User: A histidine sits on a strand beside a hydrophobic patch of my target, a MoaD/ThiS family protein from Alphaproteobacteria. The binder is a nanobody.

Target: MPEQAVAPHPNPLPMLERGTGKGNGSPMAHVTLIGNLRQFTGGVTELDIEAANVRQLFVRLGEKHPALAPHLEKGLAVAIDGQIYQDALLQQIGSDSEVHILPQIAGG

Starting binder: QVQLVESGGGSVQAGGSLRLSCAASGYIHSISGIAWFRQAPGKGDERVAVIRRIDGGTNYADSVKGRFTISQDNAKNTVYLQMNSLKPEDTALYYCASYIEVDGRPFYYNWGQGTQVTVSS

The two are predicted to dock like this:
Amino acid sequence: MPEQAVAPHPNPLPMLERGTGKGNGSPMAHVTLIGNLRQFTGGVTELDIEAANVRQLFVRLGEKHPALAPHLEKGLAVAIDGQIYQDALLQQIGSDSEVHILPQIAGG
Amino acid sequence: QVQLVESGGGSVQAGGSLRLSCAASGYIHSISGIAWFRQAPGKGDERVAVIRRIDGGTNYADSVKGRFTISQDNAKNTVYLQMNSLKPEDTALYYCASYIEVDGRPFYYNWGQGTQVTVSS
């Protein structure tokens, strides 16, 4: 059983003051590669990617890190703002969303 | 997406029992397990109990060991927290999260909204 405890508060602050109508830019996702995925980026685990949905995110991430692309094509799960999605390529990504790319998880 | 909804909270006298439920929906086979947390008034969050989906392995905070039992019903995609011998210090907002274990380290996702437990003397 994992011993590392992370206990975030249950009610994140409202995003009432974030800018609306930026118009000229694609949403910027703050991407974190979880676990052994860093081996396909030479150790890079955090990066910012302009993407409106998961499909676009995976395409652009694979363009930036070609060794990662075959793994993305297998349909890795993503967490967007703390919620896990799988097989949801059209799922929208919000401005300044926190996105985790999750490795293949044994346990199906 | 995976969604978690807690239920079963309420008010009870010290020494009593409650059973909390954490109902999961969505694509839950992609997670390693479920953890229960609590946030007491004026205190930080505490991980109370953890259950691993694949083998049913459990872990408990020292503050609840012997009194609380976490279990799962895979047919209902629901995880339970049986809380016995409740004390006023167990008063808290109880909430669940899914976790994914990578290289022995847990990452928590899909936080529920929580269910209030109040224990009076």
């Amino acid at each position: 059983m994992p011993e590392q405890a992370v206990a975030p508060h249950p009610n994140p602050l409202p995003m009432l003051e974030r800018g609306t109508g930026k118009g000229n830019g694609s949403p910027m996702a703050h991407v974190t590669l979880i676990g052994n995925l860093r081996q396909f980026t030479g150790g890079v685990t955090e990066l910012d990617i302009e993407a409106a949905n998961v499909r676009q995110l995976f395409v652009r991430l694979g363009e930036k890190h070609p060794a990662l692309a075959p793994h993305l094509e297998k349909g890795l799960a993503v967490a967007i703002d703390g919620q896990i999605y799988q097989d949801a390529l059209l799922q929208q990504i919000g401005s300044d969303s926190e996105v985790h790319i999750l490795p293949q998880i044994a346990g199906g | 997406q995976v969604q978690l909804v807690e239920s079963g909270g309420g008010s009870v006298q010290a020494g009593g029992s409650l059973r909390l439920s954490c109902a999961a929906s969505g694509y839950i086979h992609s997670i390693s397990g479920i953890a229960w947390f609590r946030q007491a008034p004026g205190k930080g969050d505490e991980r109370v109990a953890v259950i691993r989906r694949i083998d049913g392995g459990t872990n408990y905070a020292d503050s609840v060991k012997g009194r609380f039992t976490i279990s799962q019903d895979n047919a209902k995609n629901t995880v339970y927290l049986q809380m016995n011998s409740l004390k006023p210090e167990d008063t808290a907002l109880y909430y669940c999260a899914s976790y994914i274990e990578v290289d022995g380290r847990p990452f928590y996702y899909n936080w529920g909204q929580g269910t209030q437990v109040t224990v009076s003397s």

Reply: Structures here are computed rather than measured, as is every verdict on whether binding rises, falls or holds. Numbering is sequential along each chain, and the parent sequence is the best design so far.

User: In the binder, Tyr27 rests against target Gln86, Ile100 meets target Ile84, Leu102 and Ile105, and Gly104 grazes target Pro2. What is the net effect of Tyr27→Met/Ile100→Leu/Gly104→Leu?

Reply: A predicted loss in binding, with no reliable placement for the mutant. Leucine branches differently from isoleucine and may fit the hydrophobic patch less well, but any of the swaps could be responsible.

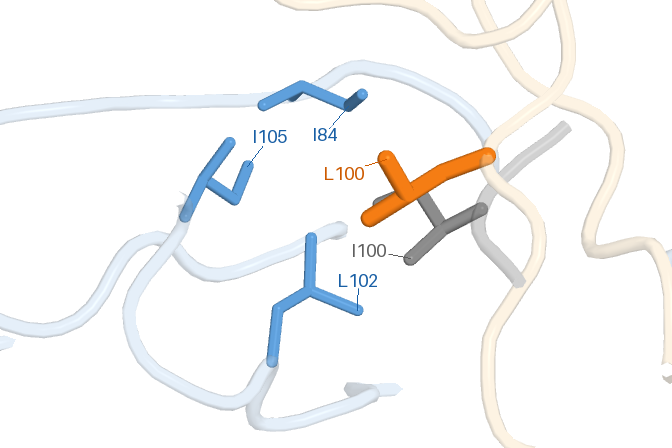
Ile100→Leu near target Ile84, Leu102 and Ile105, with the old side chain gray, the new one orange and target residues blue. Dashes in these pictures mark polar contacts in a single prediction; the discussion ignores those that don't recur across predictions.

User: Binder Glu101 brushes target Met1 and Pro2. How would you describe the impact of Tyr27→Pro/Glu101→Asp, which also replaces the ring against target Gln86?

Reply: Negative, the prediction says. No clear binding arrangement emerges. Proline restricts the backbone and might distort CDR1, though the shorter acid could matter too.

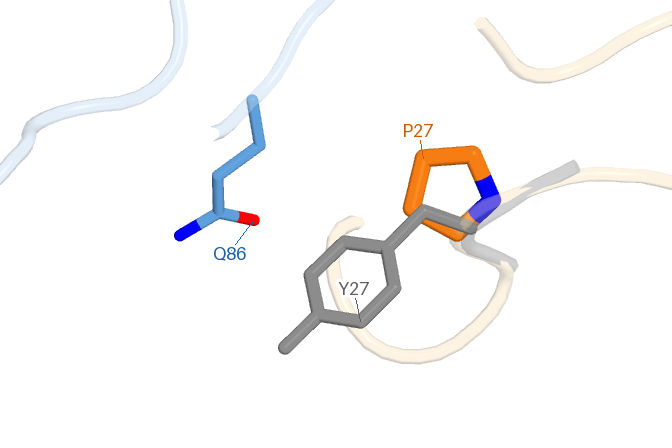
Tyr27→Pro beside target Gln86.

User: Binder Asn110 hydrogen-bonds to the backbone of target Gly82 and Ile84, Gly104 skims target Pro2, and Thr58 has no lasting contact. True or false: Thr58→Ile/Gly104→Ile/Asn110→Ile changes binding very little.

Reply: False; predicted binding deteriorates. The new contacts are uncertain, but isoleucine cannot make asparagine's side-chain hydrogen bond to Ile84, which may contribute.

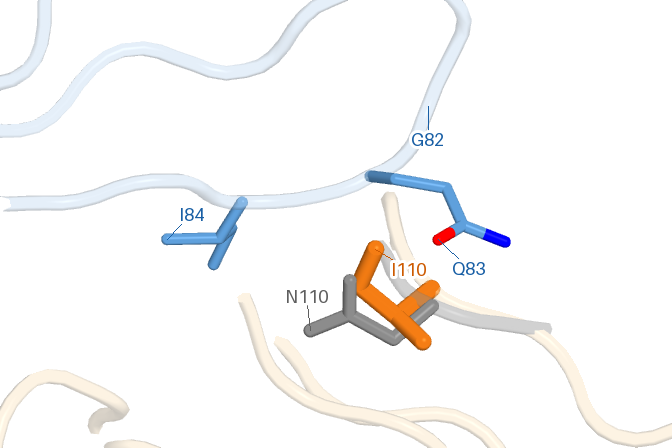
Asn110→Ile with target Gly82, Gln83 and Ile84.

User: Binder Asn59 and Pro106 lie against target Met1 and Pro2 respectively, while Asp103 just reaches target Gly35 and Asn36. Is the Asn59→Gly/Asp103→Ser/Pro106→Glu mutant a weaker or stronger partner?

Reply: Weaker, it appears from the modelling, and its position is unresolved. Adding glycine and removing proline might loosen CDR2 and CDR3.

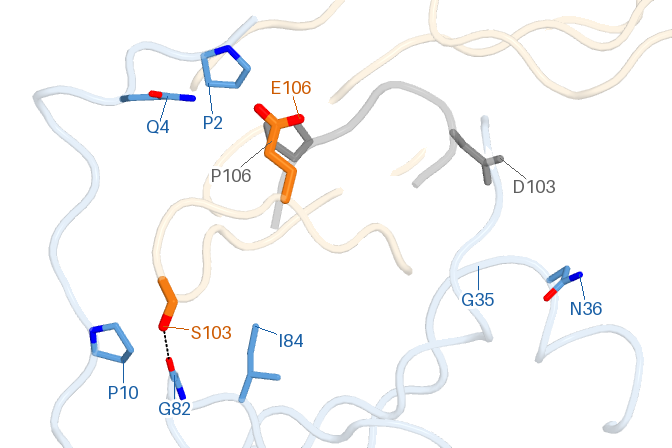
Pro106→Glu and Asp103→Ser with target residues including Pro2, Gly35 and Asn36.

User: Binder Ile31, in CDR1, makes only glancing contact with target Ile84. If the parent sequence acquires Ile31→Trp, which way does binding move?

Reply: Downward, by prediction. There is no dependable structure to show why, though the much larger ring may lack room.

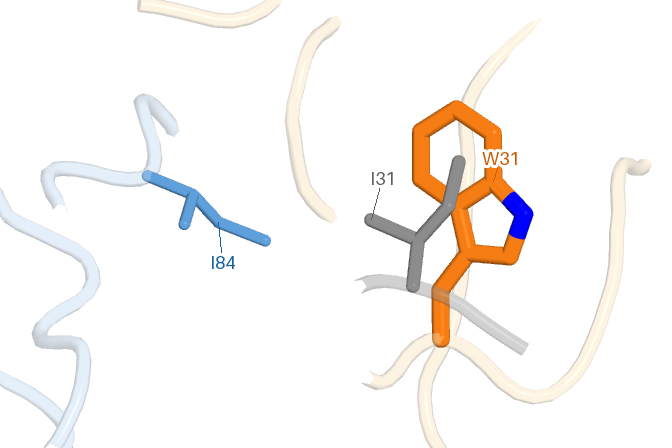
Ile31→Trp near target Ile84.

User: Binder Tyr109, in CDR3, nestles among target Ala79, Gly82, Ile84, His100 and Leu102, and hydrogen-bonds to that histidine. What is the net effect of Tyr109→Ala?

Reply: A net loss in computed binding, with no settled placement. A methyl group cannot cover what the ring covers, so the patch is probably left unfilled.

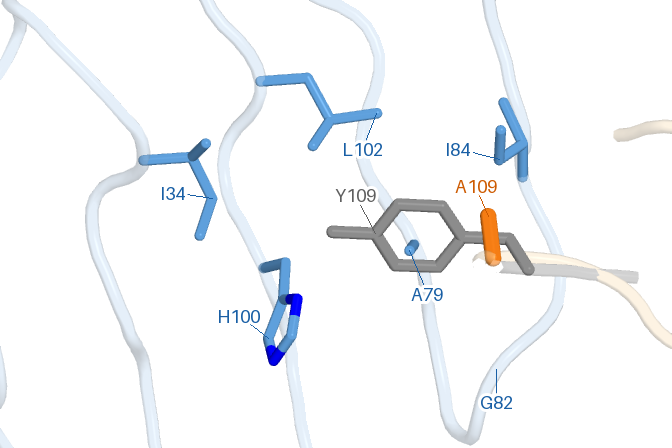
Tyr109→Ala with target Ala79, Gly82, Ile84, His100 and Leu102.

User: Binder Val102 touches target Ile34, Gly35 and Pro103, Pro106 meets target Pro2, and Tyr109 covers the patch by target His100. What is the impact of Val102→Phe/Pro106→Leu/Tyr109→Ala?

Reply: Positive in the prediction, so this mutant becomes the parent sequence. The binder shifts, giving up contacts from its first two residues and Tyr27 to target residues 84 to 86. Phe102 lies against target Ile34, Leu102 and Pro103, Ala109 hydrogen-bonds through its backbone to target Gln83, and Leu106 has no regular partner.

Binder Arg105 now reaches target His100, and binder Phe107 occupies much of the tyrosine's former site. That replacement ring may explain why Tyr109→Ala, unfavorable alone, is tolerated here, although no single swap can take credit for the gain.

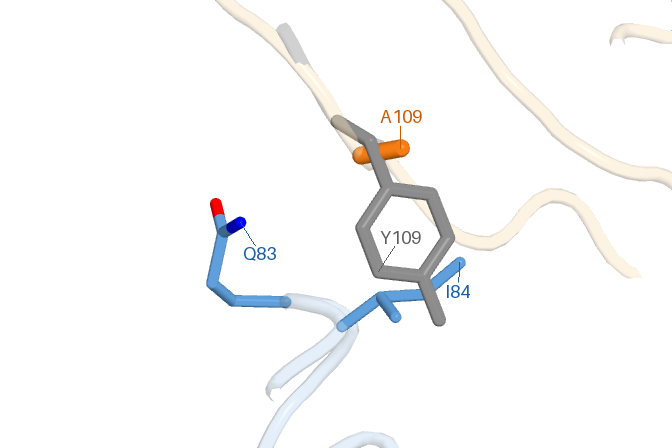
Tyr109→Ala with target Gln83 and Ile84.

User: Binder Arg105 hydrogen-bonds to target His100, Phe107 covers target Ala79, Ile84, His100 and Leu102, and Tyr108's backbone bonds to target Gly82, Gln83 and Ile84. True or false: Arg105→Leu/Phe107→Val/Tyr108→Phe changes binding very little.

Reply: False; modelled binding deteriorates sharply, and the mutant cannot be placed with confidence. Valine probably underfills the patch, and leucine cannot keep arginine's hydrogen bond, but these effects are not separated.

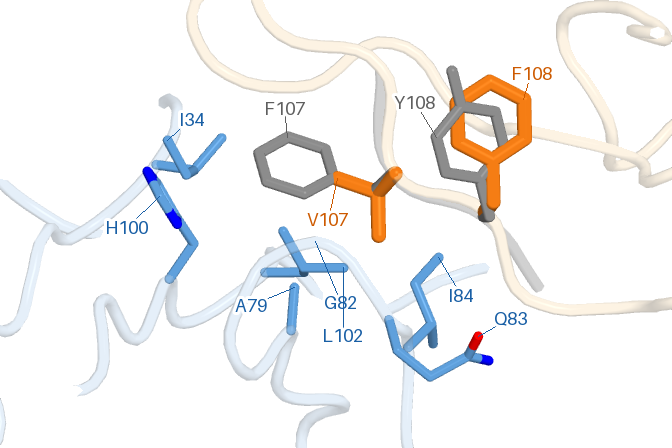
Phe107→Val and Tyr108→Phe with target Ala79, Gln83, Ile84, His100 and Leu102.

User: Binder Tyr27 now touches target Gly108, while binder Tyr108 pairs with the target strand at Gly82 and Ile84. Is Tyr27→Phe/Tyr108→Asp a weaker or stronger partner?

Reply: Far weaker, as computed, with no trustworthy arrangement. Aspartate is a poor strand former and may disturb the pairing, though the lost hydroxyl at binder position 27 could also count.

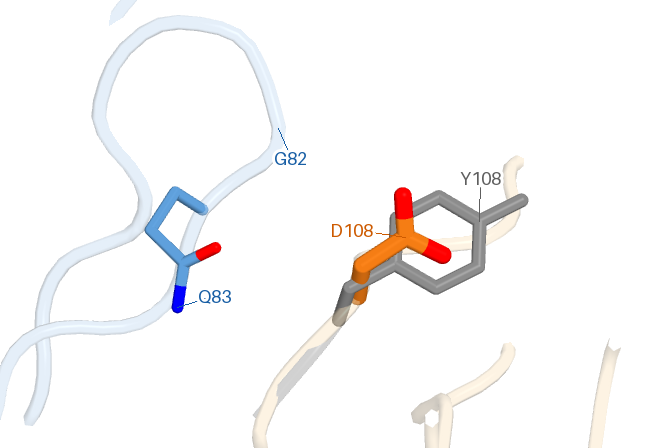
Tyr108→Asp beside target Gly82 and Gln83.

User: Binder Asp103 only skims target Ile34 and Gly35. If the parent sequence acquires Asp103→Glu, where does binding go?

Reply: Upward, by prediction, and the swap is carried forward. Glu103 rests on target Ile34, hydrogen-bonds to the Gly35 backbone and forms a salt bridge with Arg38 on a target helix. Binder Ile100 also gains contact with target Ile105. Since the charge is unchanged, the extra methylene probably supplies the reach that aspartate lacks.

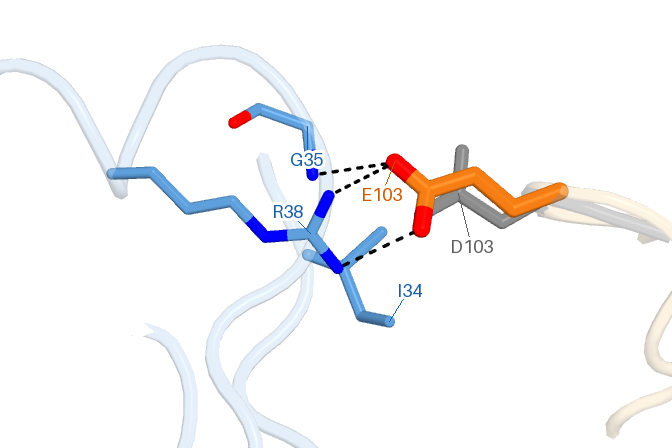
Asp103→Glu with target Ile34, Gly35 and Arg38.

User: In this parent sequence, Tyr27 leans on target Gly107 and Arg105 on target His100. What is the net effect of Tyr27→Ser/Arg105→Ser?

Reply: A large predicted loss. The binder moves so that Ser27 hydrogen-bonds to target Glu98, while Ser105 merely brushes target Pro2 and Glu3. Binder Ile100 trades target Ile84 and Ile105 for His100, and Phe102 loses target Ile34. The new polar contacts seem a poor exchange for that hydrophobic packing.

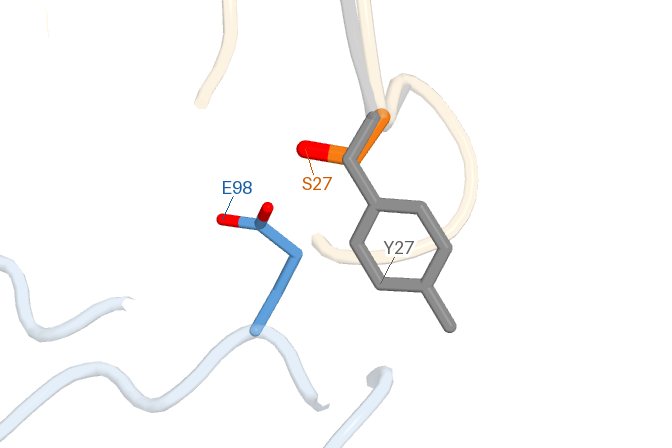
Tyr27→Ser beside target Glu98.

User: Binder Glu103 pairs with target Arg38, and Phe107 fills the patch around target Ala79 and Ile84. How would you describe the impact of Glu103→Asn/Phe107→Tyr?

Reply: Strongly negative in the modelling, which leaves the contacts undetermined. Neutral asparagine cannot form the salt bridge, and tyrosine may push a hydroxyl into a largely nonpolar space. Either or both could explain it.

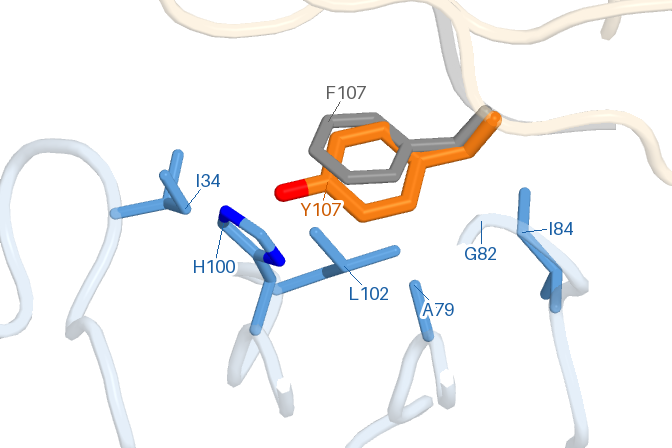
Phe107→Tyr with target Ala79, Ile84, His100 and Leu102.

User: Binder Arg105 lies against target His100, and Tyr108 holds target Gly82, Gln83 and Ile84 through its backbone. True or false: Arg105→Ile/Tyr108→Thr changes binding very little.

Reply: False; predicted binding improves, and both swaps enter the parent sequence. The binder resettles, with Thr108 keeping the backbone bonds and adding side-chain hydrogen bonds to target Gln83 and the Gly82 backbone. Binder Phe107 gains contact with Gly82, while binder Ile105 hardly reaches target His100. Threonine suits strands and holds a hydroxyl close to the backbone, a plausible source of the gain, although it is not tested alone.

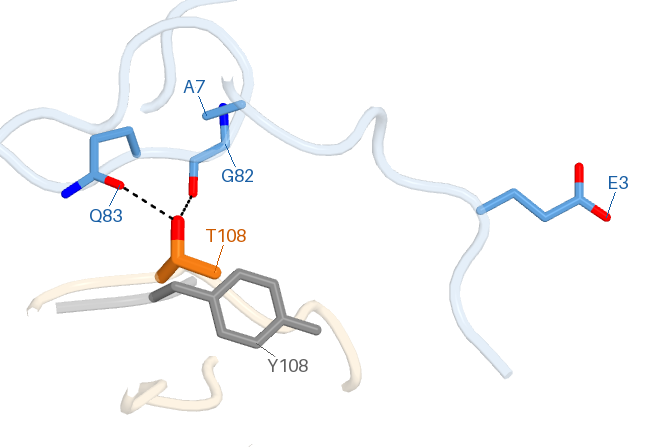
Tyr108→Thr with target Glu3, Ala7, Gly82 and Gln83.

User: Binder Gly57, in CDR2, has no consistent contact with the target. Is the Gly57→Ala mutant a weaker or stronger partner?

Reply: Apparently neither, as predicted binding is about the same, so the parent sequence keeps glycine. The binder's placement shifts, but alanine also finds no lasting partner, which may be why it matters little.

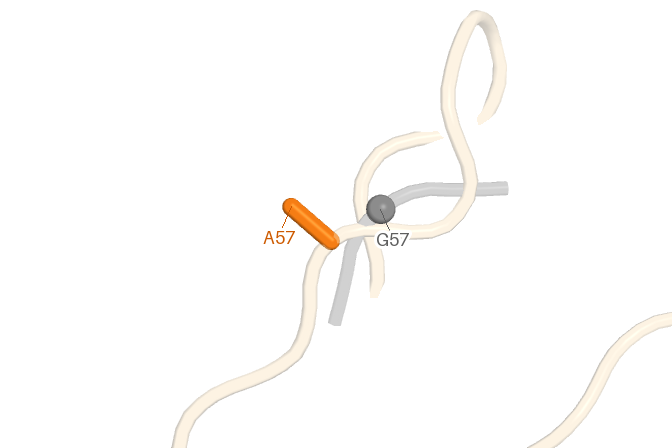
Gly57→Ala, with no target residue close enough to be drawn.

User: Binder Tyr27 grazes target Gly107, Ile54 has no stable contact, and Ile100 sits against target Ile84 and Ile105. With Tyr27→Lys/Ile54→Ser/Ile100→Met, which way does binding move?

Reply: Steeply downward, by prediction, with no well-defined complex. Flexible methionine may fit those two isoleucines less snugly than a compact branched side chain, but the other swaps remain possible causes.

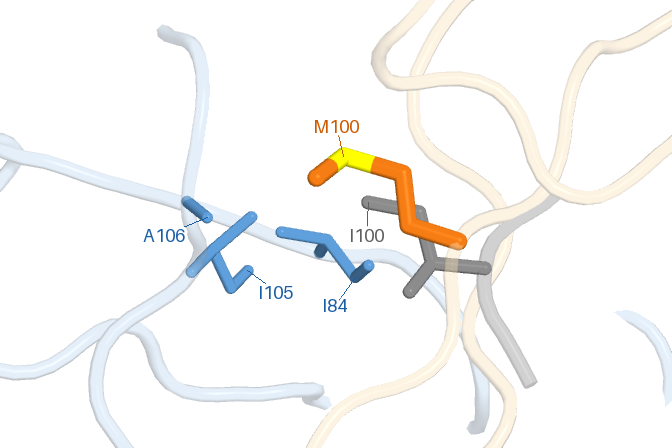
Ile100→Met with target Ile84, Ile105 and Ala106.

User: Binder Leu106 lightly contacts target Gly82, and Thr108's hydroxyl bonds to target Gly82 and Gln83. What is the net effect of Leu106→Arg/Thr108→Val?

Reply: A net loss in expected binding. In the shifted complex, Arg106 finds no steady partner. Val108 keeps the backbone bonds and touches Gln83, but the side-chain hydrogen bonds are gone. Valine is close to threonine in shape, which points to the hydroxyl, though arginine may contribute.

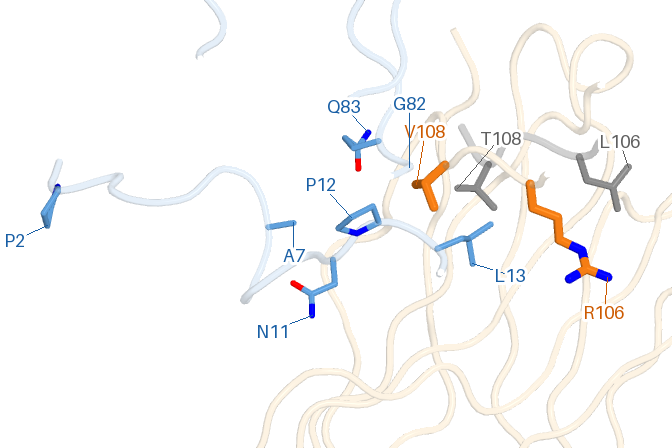
Thr108→Val and Leu106→Arg with target residues including Gly82 and Gln83.

User: Binder Glu103 engages target Ile34, Gly35 and Arg38, and Thr108 bonds along the target strand. How would you describe the impact of Glu103→Asp/Thr108→Ile?

Reply: Negative, according to the prediction. Asp103 loses the salt bridge and only brushes Ile34 and Gly35, while Ile108 retains just the backbone bonds. As the binder shifts, Phe107 loses target Gly82 and Tyr27 gains target Gly108. Both the shorter acid and the missing hydroxyl plausibly carry a cost.

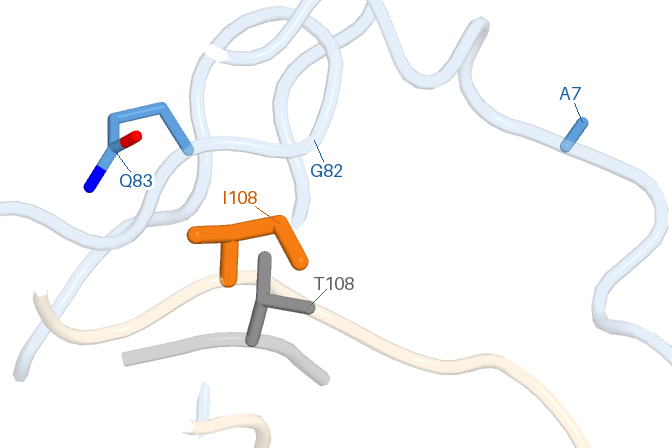
Thr108→Ile with target Ala7, Gly82 and Gln83.

User: Which design is best overall?

Reply: The one carrying Val102→Phe/Asp103→Glu/Arg105→Ile/Pro106→Leu/Tyr108→Thr/Tyr109→Ala. It is predicted to bind far better than the starting binder, with moderate confidence in its modelled interface.

Final binder: QVQLVESGGGSVQAGGSLRLSCAASGYIHSISGIAWFRQAPGKGDERVAVIRRIDGGTNYADSVKGRFTISQDNAKNTVYLQMNSLKPEDTALYYCASYIEFEGILFTANWGQGTQVTVSS

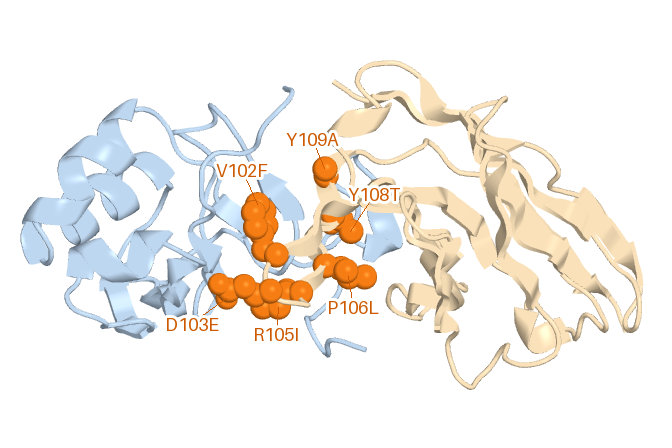
The whole final complex, with the target pale blue, the binder pale orange and side chains that differ from the start as orange spheres.

User: What does this target want from a binder?

Reply: The predictions favor an interface carried by CDR3, with framework Tyr95 and Trp111 resting on target His9 and Pro10. Three binder residues supply most of the hydrophobic packing. Ile100 meets target Ile84 and Ile105, Phe102 covers target Ile34, Leu102, Pro103 and Ile105, and Phe107 fills the patch around target Ala79, Ile84 and His100.

They also favor two closely fitted polar residues. Binder position 103 calls for an acid long enough to reach target Arg38, the only gain traced to a single swap. Position 108 suits threonine, which pairs with the target strand from Gly82 to Ile84 and adds hydrogen bonds through its hydroxyl.

They disfavor tryptophan at binder position 31 and leaving the histidine patch without an aromatic ring. Less certainly, because these swaps come in combinations, they also argue against replacing binder Tyr27, Ile100 or Phe107, or removing Thr108's hydroxyl.